# Nanobody substitutions against a bacterial cold shock domain

The target is a bacterial cold shock domain-containing protein.

Target sequence: MAELKDGKIKWFDEKKGYGFIIDENDDLIFLHFSAVPTGEIKNLKSGTPVKFNSELDGEVLRAKDVTFN

Starting nanobody, numbered sequentially along the chain: EVQLLESGGGLVQPGGSLRLSCAASGRTHRLISMGWFRQAPGKGREFVATIMIAIGSTYYGDSVKGRFTISRDNSKNTAYLQMNSLRAEDTAVYYCAAARNYYDGEVKEEDVDYWGQGTQVTVSS

In silico complex, binder last:
């Protein structure tokens, strides 16, 4: 069973629908709004702690299964 | 560590075209953007173009907008700069650049994390 990773919102642009998570290794992980539970978009302020999975899409890491708390 | 290797420079006549390539290797998953700068003799490095790896959005310096196109093949970790309608003032050493942070628009020289060795482009009759 894969554990969720720890990170925090680096920034998120509500108009564009994307941003980045910074993980525990200081790597940026691409965050699209579809990886965030419906209604939680307003909680994507810089510095907000999150748990998440990541996956490679080609050579690009993308966040998924983002949760708060 | 990331290494950037440029290729495709050379001599071309005014109005001609060249395509530059930049292959990235090493810990490339840390990269957020790739781009190009250039340096003419006696001048500082000038921003040319950038592409956001995950999004594919692009931004160009005013002097090249409409003539140059940046693109990337994510499966090969390779960025390309297609240079059309070349002019004598495009003569410069072109440097591949890569960054670990997101910058909306022009990337500043001080914010580049990795540089290539440079490839010479000469536009002359």
């Amino acid at each position: 069973m894969a554990e969720l990773k720890d990170g925090k919102i680096k920034w998120f642009d509500e108009k564009k629908g994307y941003g980045f998570i910074i993980d525990e290794n200081d790597d940026l992980i691409f965050l699209h709004f579809s990886a965030v539970p419906t209604g939680e978009i307003k909680n994507l302020k810089s510095g907000t702690p999150v748990k998440f999975n990541s996956e490679l899409d080609g050579e690009v890491l993308r966040a998924k299964d983002v949760t708060f708390n | 560590e990331v290494q950037l290797l440029e290729s495709g420079g050379g001599l071309v006549q005014p109005g001609g075209s060249l395509r530059l390539s930049c292959a990235a290797s090493g810990r490339t998953h840390r990269l957020i953007s790739m781009g190009w700068f250039r340096q003419a003799p006696g001048k500082g490095r000038e921003f040319v173009a950038t592409i956001m790896i995950a999004i594919g959005s692009t931004y160009y310096g005013d002097s090249v907008k409409g003539r140059f196109t940046i693109s990337r093949d994510n499966s090969k970790n390779t960025a390309y700069l297609q240079m059309n309608s070349l002019r004598a003032e495009d003569t410069a050493v072109y440097y591949c650049a890569a960054a670990r942070n997101y910058y909306d628009g022009e990337v500043k020289e001080e914010d580049v994390d990795y540089w290539g060795q440079g490839t010479q482009v000469t536009v002359s009759s």

All structures and changes in binding here are computational predictions, not experimental observations.

## CDR3 and CDR1 near the target's Asp27 and Trp11

The first candidate changes arginine 100 to glutamine in CDR3, where the arginine grazes the target's Asp27 and Leu28. This is predicted to impair binding relative to the starting design, our reference for now. No reliable pose emerges, perhaps because a positive charge is useful beside Asp27.

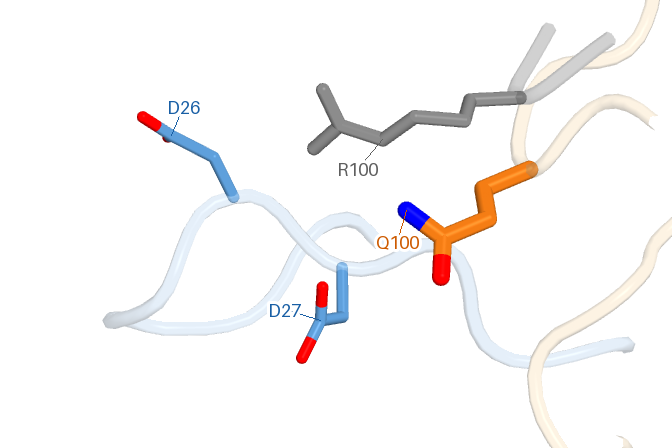
Arginine 100 to glutamine near the target's Asp26 and Asp27, with the old side chain gray, the new one orange and target residues blue. In every panel, a dashed line is a polar contact in that particular model; only those that persist from model to model count as bonds in the text.

At the same lightly engaged position, arginine 100 to lysine is expected to leave affinity about unchanged, so the reference stays. Lys100 only brushes the target's Leu28, but keeping the charge may be enough in this setting.

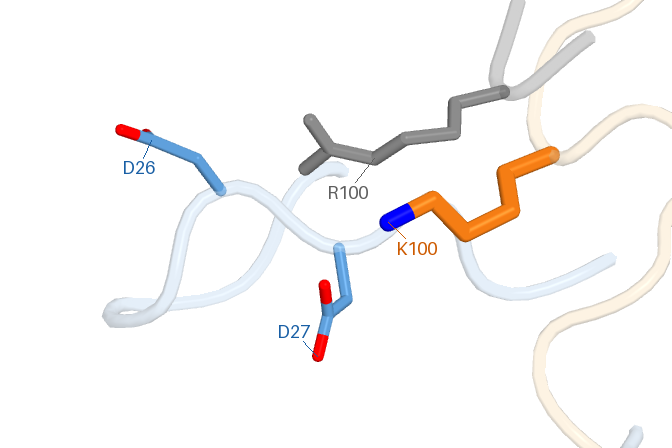
Arginine 100 to lysine, with the target's Asp26 and Asp27.

Tyrosine 102 to alanine alters a CDR3 residue resting on the target's Trp11 and Phe20. The substitution is expected to hurt, and the complex cannot be placed with confidence. A methyl group is probably too short to cover those rings.

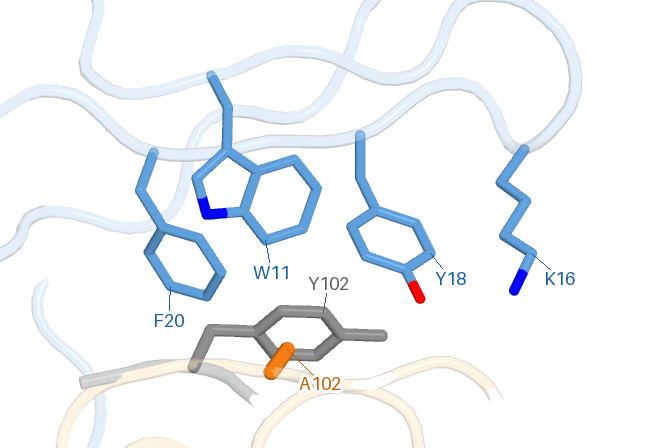
Tyrosine 102 to alanine, with the target's Trp11, Lys16, Tyr18 and Phe20.

The next candidate combines arginine 30 to serine, arginine 100 to lysine and tyrosine 102 to glutamate. Arg30, in CDR1, forms a salt bridge with the target's Asp27, while the other two make the contacts just described. Predicted binding is about level, and none is kept.

Ser30 and Lys100 touch only lightly, and Glu102 packs on the target's Trp11. The binder's Arg27 and His29 gain hydrogen bonds to the target's backbone, which may offset the lost salt bridge.

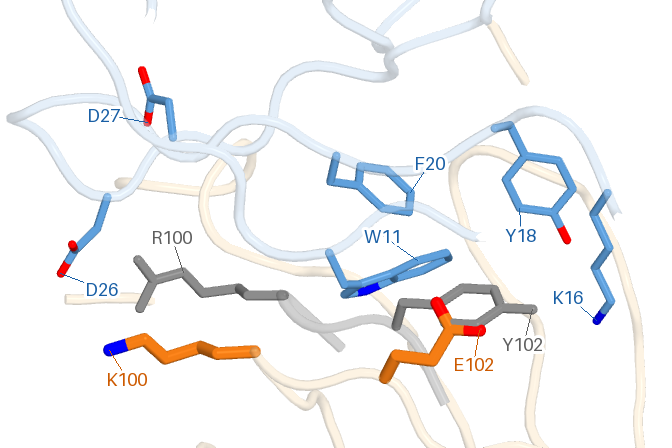
Tyrosine 102 to glutamate and arginine 100 to lysine, with the target's Trp11, Lys16, Tyr18, Phe20, Asp26 and Asp27.

## The loops over the target's Tyr18, Phe20 and Phe30

In CDR1, isoleucine 32 to phenylalanine replaces a side chain packed against the target's Phe20 and Leu28. The result is expected to be a weaker binder, with no dependable pose. There may be too little room for a ring.

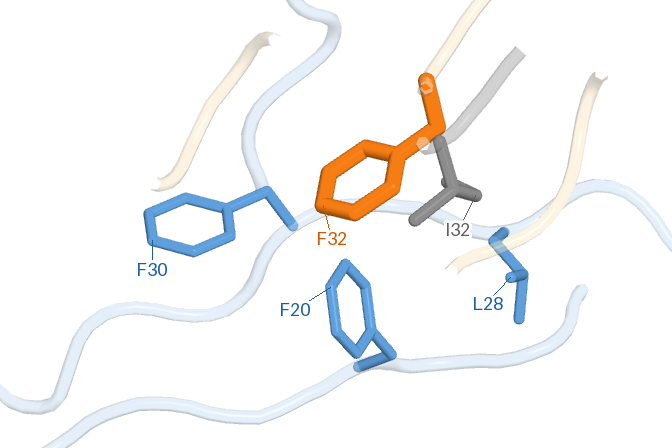
Isoleucine 32 to phenylalanine, with the target's Phe20, Leu28 and Phe30.

Isoleucine 53 to tyrosine changes a CDR2 residue that just reaches the target's Val60. It is expected to reduce affinity. The binding mode becomes uncertain, and so slight an original contact does little to explain why.

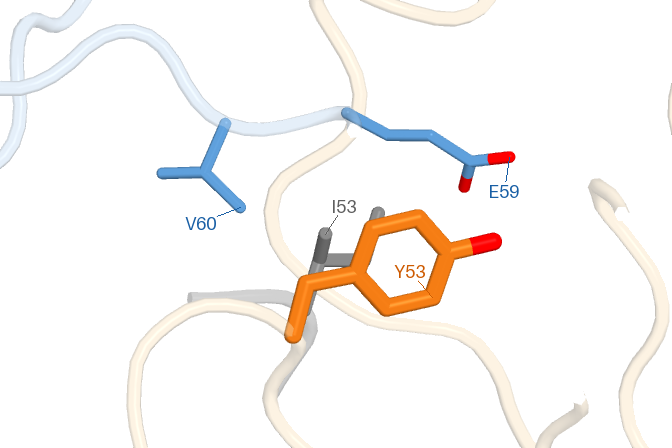
Isoleucine 53 to tyrosine, with the target's Glu59 and Val60.

Nearby, isoleucine 55 to methionine tests a residue lying against the target's Tyr18 and Phe30. No real change in binding is predicted, and the reference stands. Met55 covers the same rings and the binder's Met52 also settles on Tyr18, suggesting some tolerance of shape here.

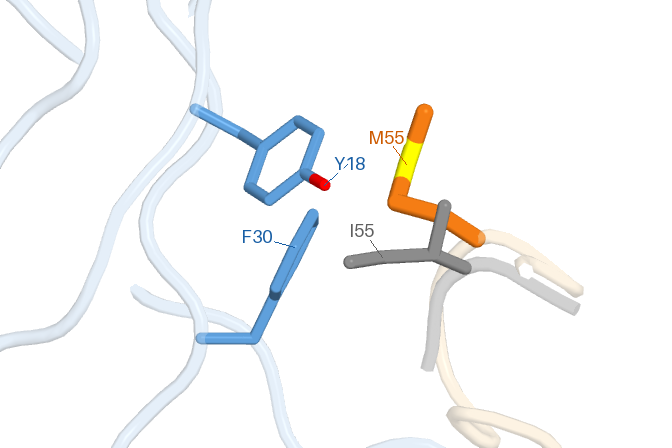
Isoleucine 55 to methionine, with the target's Tyr18 and Phe30.

Back at the contact with the target's Phe20 and Leu28, isoleucine 32 to proline is predicted to impair binding. No convincing complex forms. Proline restricts the backbone and removes an amide hydrogen, either of which could distort CDR1.

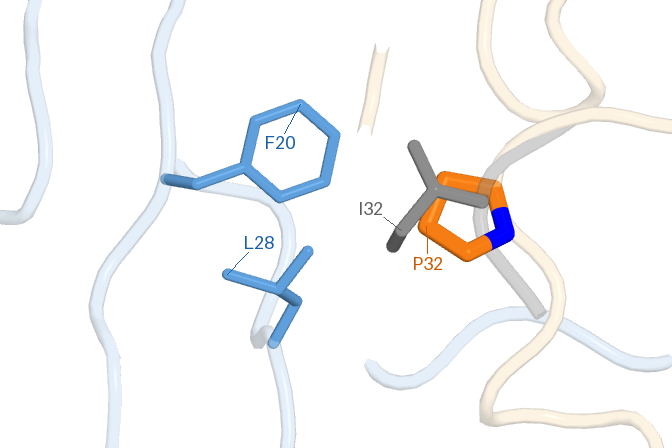
Isoleucine 32 to proline, with the target's Phe20 and Leu28.

Another candidate joins isoleucine 55 to phenylalanine, tyrosine 102 to methionine and aspartate 104 to glutamate. The first two original residues cover the target's aromatic side chains, and Asp104 forms a salt bridge with its Lys16. Together they are expected to hurt. With no trustworthy pose, the loss cannot be pinned on any one substitution.

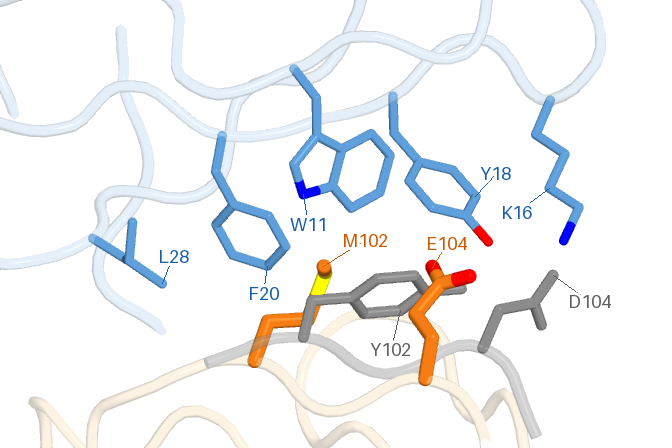
Tyrosine 102 to methionine and aspartate 104 to glutamate, with the target's Trp11, Lys16, Tyr18 and Phe20.

Isoleucine 32 to leucine moves the branch point of the side chain facing the target's Phe20 and Leu28. It is expected to reduce affinity, again leaving the pose unresolved. Since the two residues are equal in size and similarly hydrophobic, this spot seems sensitive to shape.

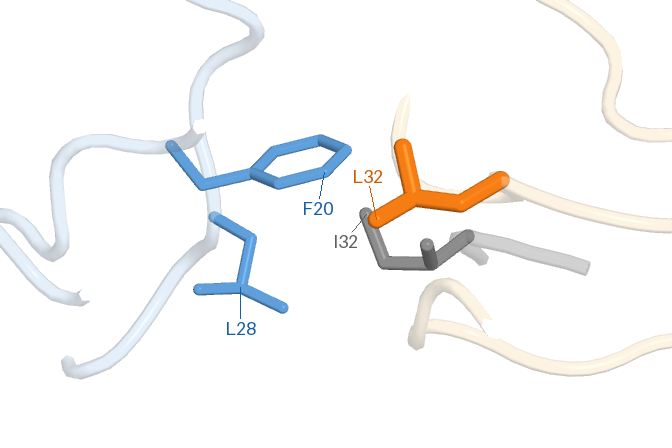
Isoleucine 32 to leucine, with the target's Phe20 and Leu28.

## CDR3 around the target's Lys10 and Lys16

Asparagine 101 to aspartate puts a charge on a residue in glancing contact with the target's Lys10 and Leu28. This is predicted to improve binding and becomes the reference. Asp101 forms a salt bridge with Lys10, and the binder's Arg100 gains a hydrogen bond to the backbone of the target's Asp26. The likely benefit is a complementary charge with almost no change in shape.

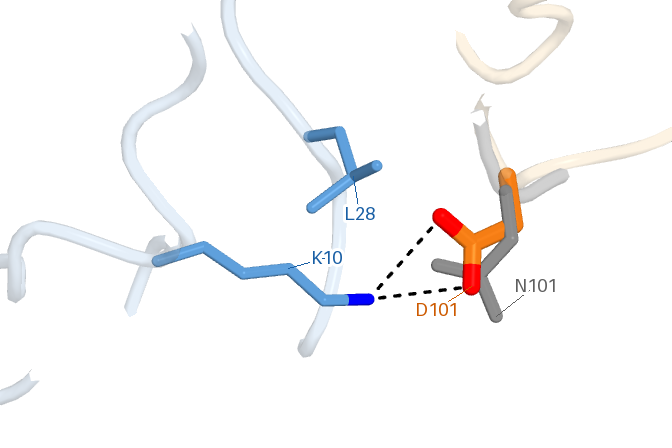
Asparagine 101 to aspartate, with the target's Lys10 and Leu28.

On that background come isoleucine 55 to tyrosine, aspartate 101 to serine and tyrosine 102 to threonine. These positions hold, respectively, the target's Tyr18 and Phe30, its Lys10, and its Trp11 and Phe20. A much weaker binder is expected, and no credible pose is found. Disturbing the salt bridge and both packing sites at once may be too much.

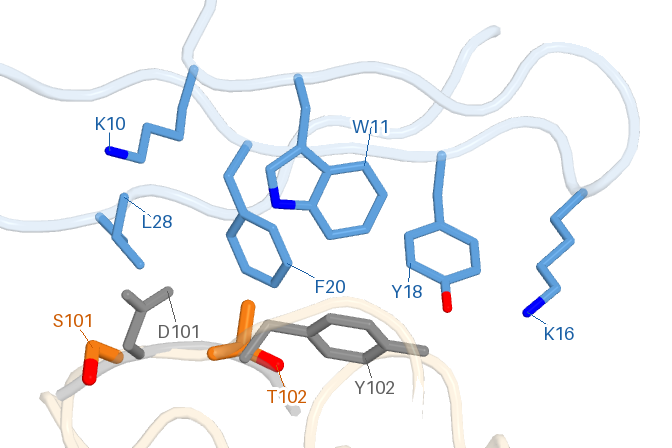
Tyrosine 102 to threonine and aspartate 101 to serine, with the target's Lys10, Trp11, Tyr18 and Phe20.

Tyrosine 102 to glutamate now appears alone, replacing the ring on the target's Trp11 and Phe20. It is expected to enhance affinity and is carried forward. Glu102 packs on the target's Trp11 and Tyr18, hydrogen-bonds to Tyr18 and forms a salt bridge with Lys16. Unlike alanine, glutamate apparently has the length to pack while its tip finds polar partners.

The interface also shifts. The binder's His29 gains packing on the target's Asp27 and hydrogen bonds to the backbone of Leu28 and Glu59. Salt bridges from the binder's Arg30 and Arg100 to Asp27, and from Asp101 to Lys10, disappear.

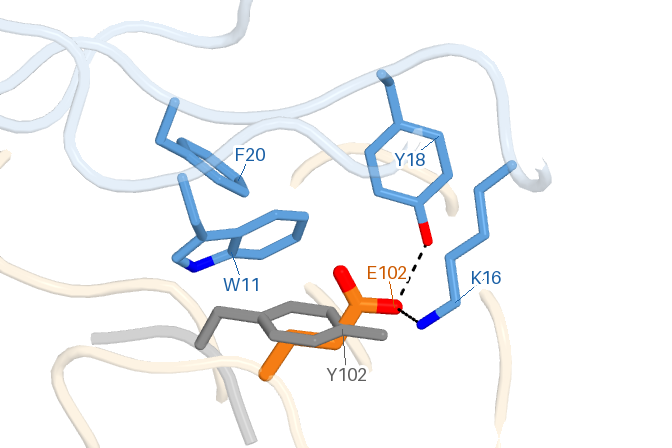
Tyrosine 102 to glutamate, with the target's Trp11, Lys16, Tyr18 and Phe20.

## The three loops across the target's strands

One candidate pairs histidine 29 to arginine with isoleucine 32 to alanine. Besides its backbone bonds, His29 lies on the target's Asp27 and Leu61, while Ile32 now meets Lys10, Phe20 and Leu28. The pair is expected to help and enters the reference.

Arg29 keeps the packing and the bond to Leu28, but not the bond to Glu59, and Ala32 only skims Leu28. The binder's Ala54 and Glu102 reach the target's Phe20. Arg100 trades its contacts with Asp26 and Leu28 for a backbone hydrogen bond with Lys10, and Arg30 loses a bond to the target's Asn25. A smaller residue 32 may let the loops reseat, though neither substitution is tested alone.

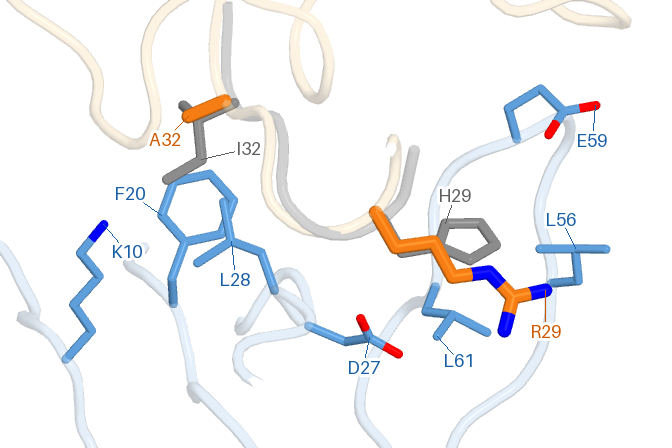
Histidine 29 to arginine and isoleucine 32 to alanine, with the target's Lys10, Phe20, Asp27, Leu28, Glu59 and Leu61.

Arginine 100 to lysine returns, this time at a residue with a backbone hydrogen bond to the target's Lys10. Here it is predicted to impair binding. The bond survives, so the contacts do not explain the loss, but a substitution that is neutral in one background need not be in another.

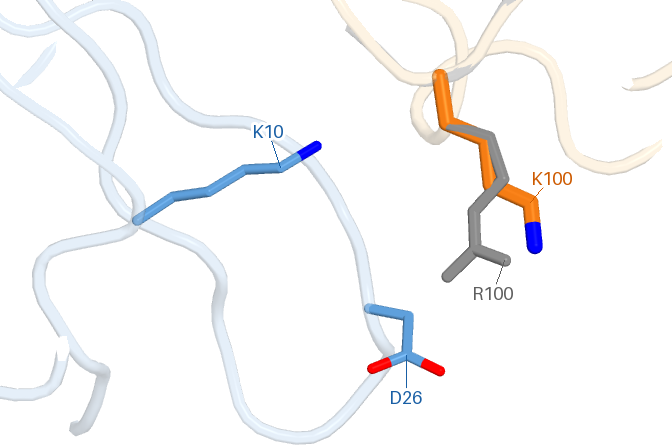
Arginine 100 to lysine, with the target's Lys10 and Asp26.

Next are arginine 30 to threonine, methionine 52 to phenylalanine and isoleucine 55 to threonine. Arg30 now packs and forms a salt bridge with the target's Asp26, Met52 grazes Tyr18, and Ile55 covers Tyr18 and Phe30. This candidate is expected to be a stronger binder and takes over as the reference.

Both threonines retain the packing, though the salt bridge goes, and Phe52 lightly touches the target's Lys16 and Tyr18. No new contact clearly accounts for the gain, which belongs to the three together.

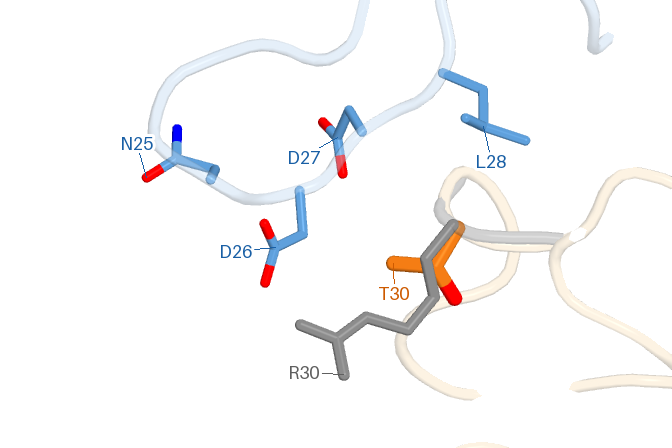
Arginine 30 to threonine, with the target's Asn25, Asp26, Asp27 and Leu28.

Threonine 30 to arginine, phenylalanine 52 to lysine and aspartate 101 to histidine alter those contacts at positions 30 and 52, plus a hydrogen bond Asp101 now makes to the target's Trp11. The combination is expected to reduce affinity. Arg30 regains its salt bridge and His101 bonds to the target's Lys10, but Lys52 sits close to the target's Lys16. Repulsion there is a plausible contributor.

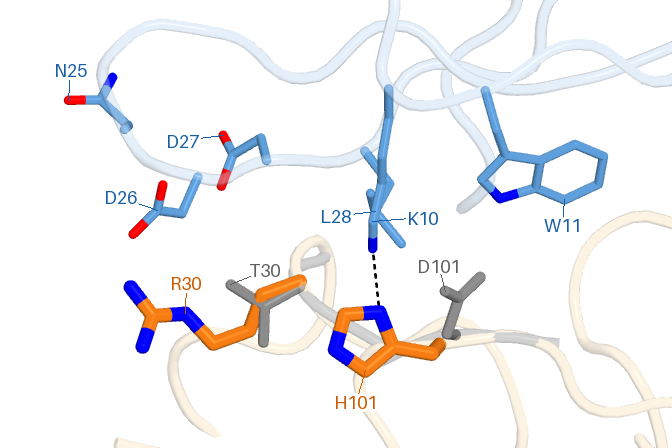
Threonine 30 to arginine and aspartate 101 to histidine, with the target's Lys10, Trp11, Asp26 and Asp27.

Leucine 31 to tryptophan, aspartate 101 to tyrosine and glutamate 102 to tryptophan introduce three rings. Leu31 brushes the target's Leu28, Asp101 bonds to Trp11, and Glu102 spans Trp11, Tyr18 and Phe20. This is expected to hurt badly. No pose holds up, possibly because of crowding and the removal of two acids near the target's lysines.

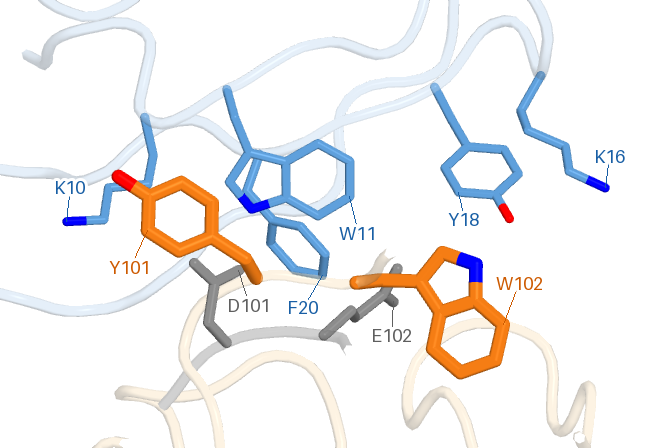
Glutamate 102 to tryptophan and aspartate 101 to tyrosine, with the target's Lys10, Trp11, Lys16, Tyr18 and Phe20.

Within CDR2, a candidate combines phenylalanine 52 to proline, isoleucine 53 to leucine and alanine 54 to glycine. Phe52 skims the target's Lys16 and Tyr18, Ile53 skims Val60, and Ala54 packs on Phe20 and Phe30. The set is predicted to impair binding severely.

Pro52 makes no lasting contact, Leu53 still grazes Val60, and Gly54 only brushes Phe30. The binder's Ala32 picks up Phe20, but Thr30 loses Asp26, Thr55 loses Tyr18 and Glu102 loses Phe20. Proline and glycine may reshape the loop enough to loosen its neighbors.

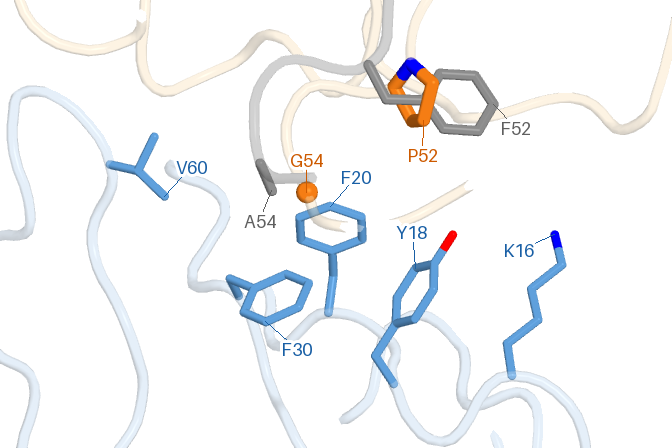
Alanine 54 to glycine and phenylalanine 52 to proline, with the target's Lys16, Tyr18, Phe20, Phe30 and Val60.

## What this target wants from a binder

The best design carries Arg29, Thr30, Ala32, Phe52, Thr55, Asp101 and Glu102. It is expected to be a much stronger binder than the start, and its interface is modelled with confidence.

Its sequence: EVQLLESGGGLVQPGGSLRLSCAASGRTRTLASMGWFRQAPGKGREFVATIFIATGSTYYGDSVKGRFTISRDNSKNTAYLQMNSLRAEDTAVYYCAAARDEYDGEVKEEDVDYWGQGTQVTVSS

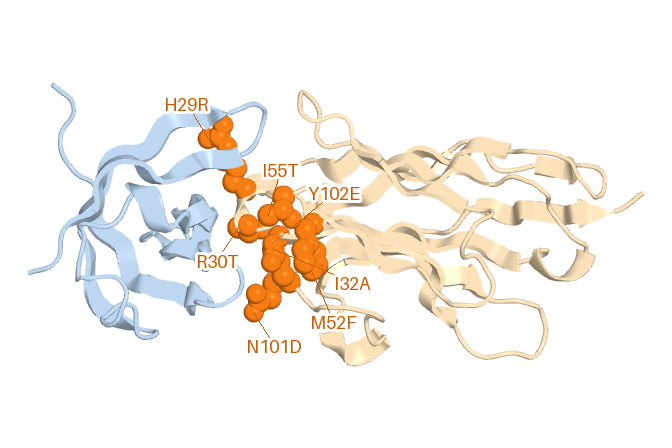
The whole complex, with the target pale blue, the binder pale orange and side chains that differ from the start as orange spheres.

The predictions favor modest side chains over the target's aromatic face: Ala54 on Phe20 and Phe30, and Thr55 on Tyr18 and Phe30. In CDR3 they favor acids, with the clearest evidence at positions 101 and 102. Asp101 hydrogen-bonds to the target's Trp11, Glu102 packs across all of Trp11, Tyr18 and Phe20 while bonding to Tyr18, and Asp104 pairs with Lys16. Arginine remains the preferred residue at 100, with its backbone bond to the target's Lys10.

Along the target's acidic edge, the favored design uses Arg27 for a salt bridge with Asp27 and a bond to the Asn25 backbone. Arg29 packs on the target's Asp27 and Leu61 and pairs backbones with Leu28, while Thr30 rests on Asp26. Framework residues Asn74 and Asn77 hydrogen-bond to the target's Glu59.

The predictions disfavor phenylalanine, leucine or proline at 32, tyrosine at 53, glutamine at 100 and alanine at 102. On the weaker evidence of combined substitutions, they also argue against a positive charge beside the target's Lys16, proline and glycine at 52 and 54, and piling large rings onto this aromatic surface.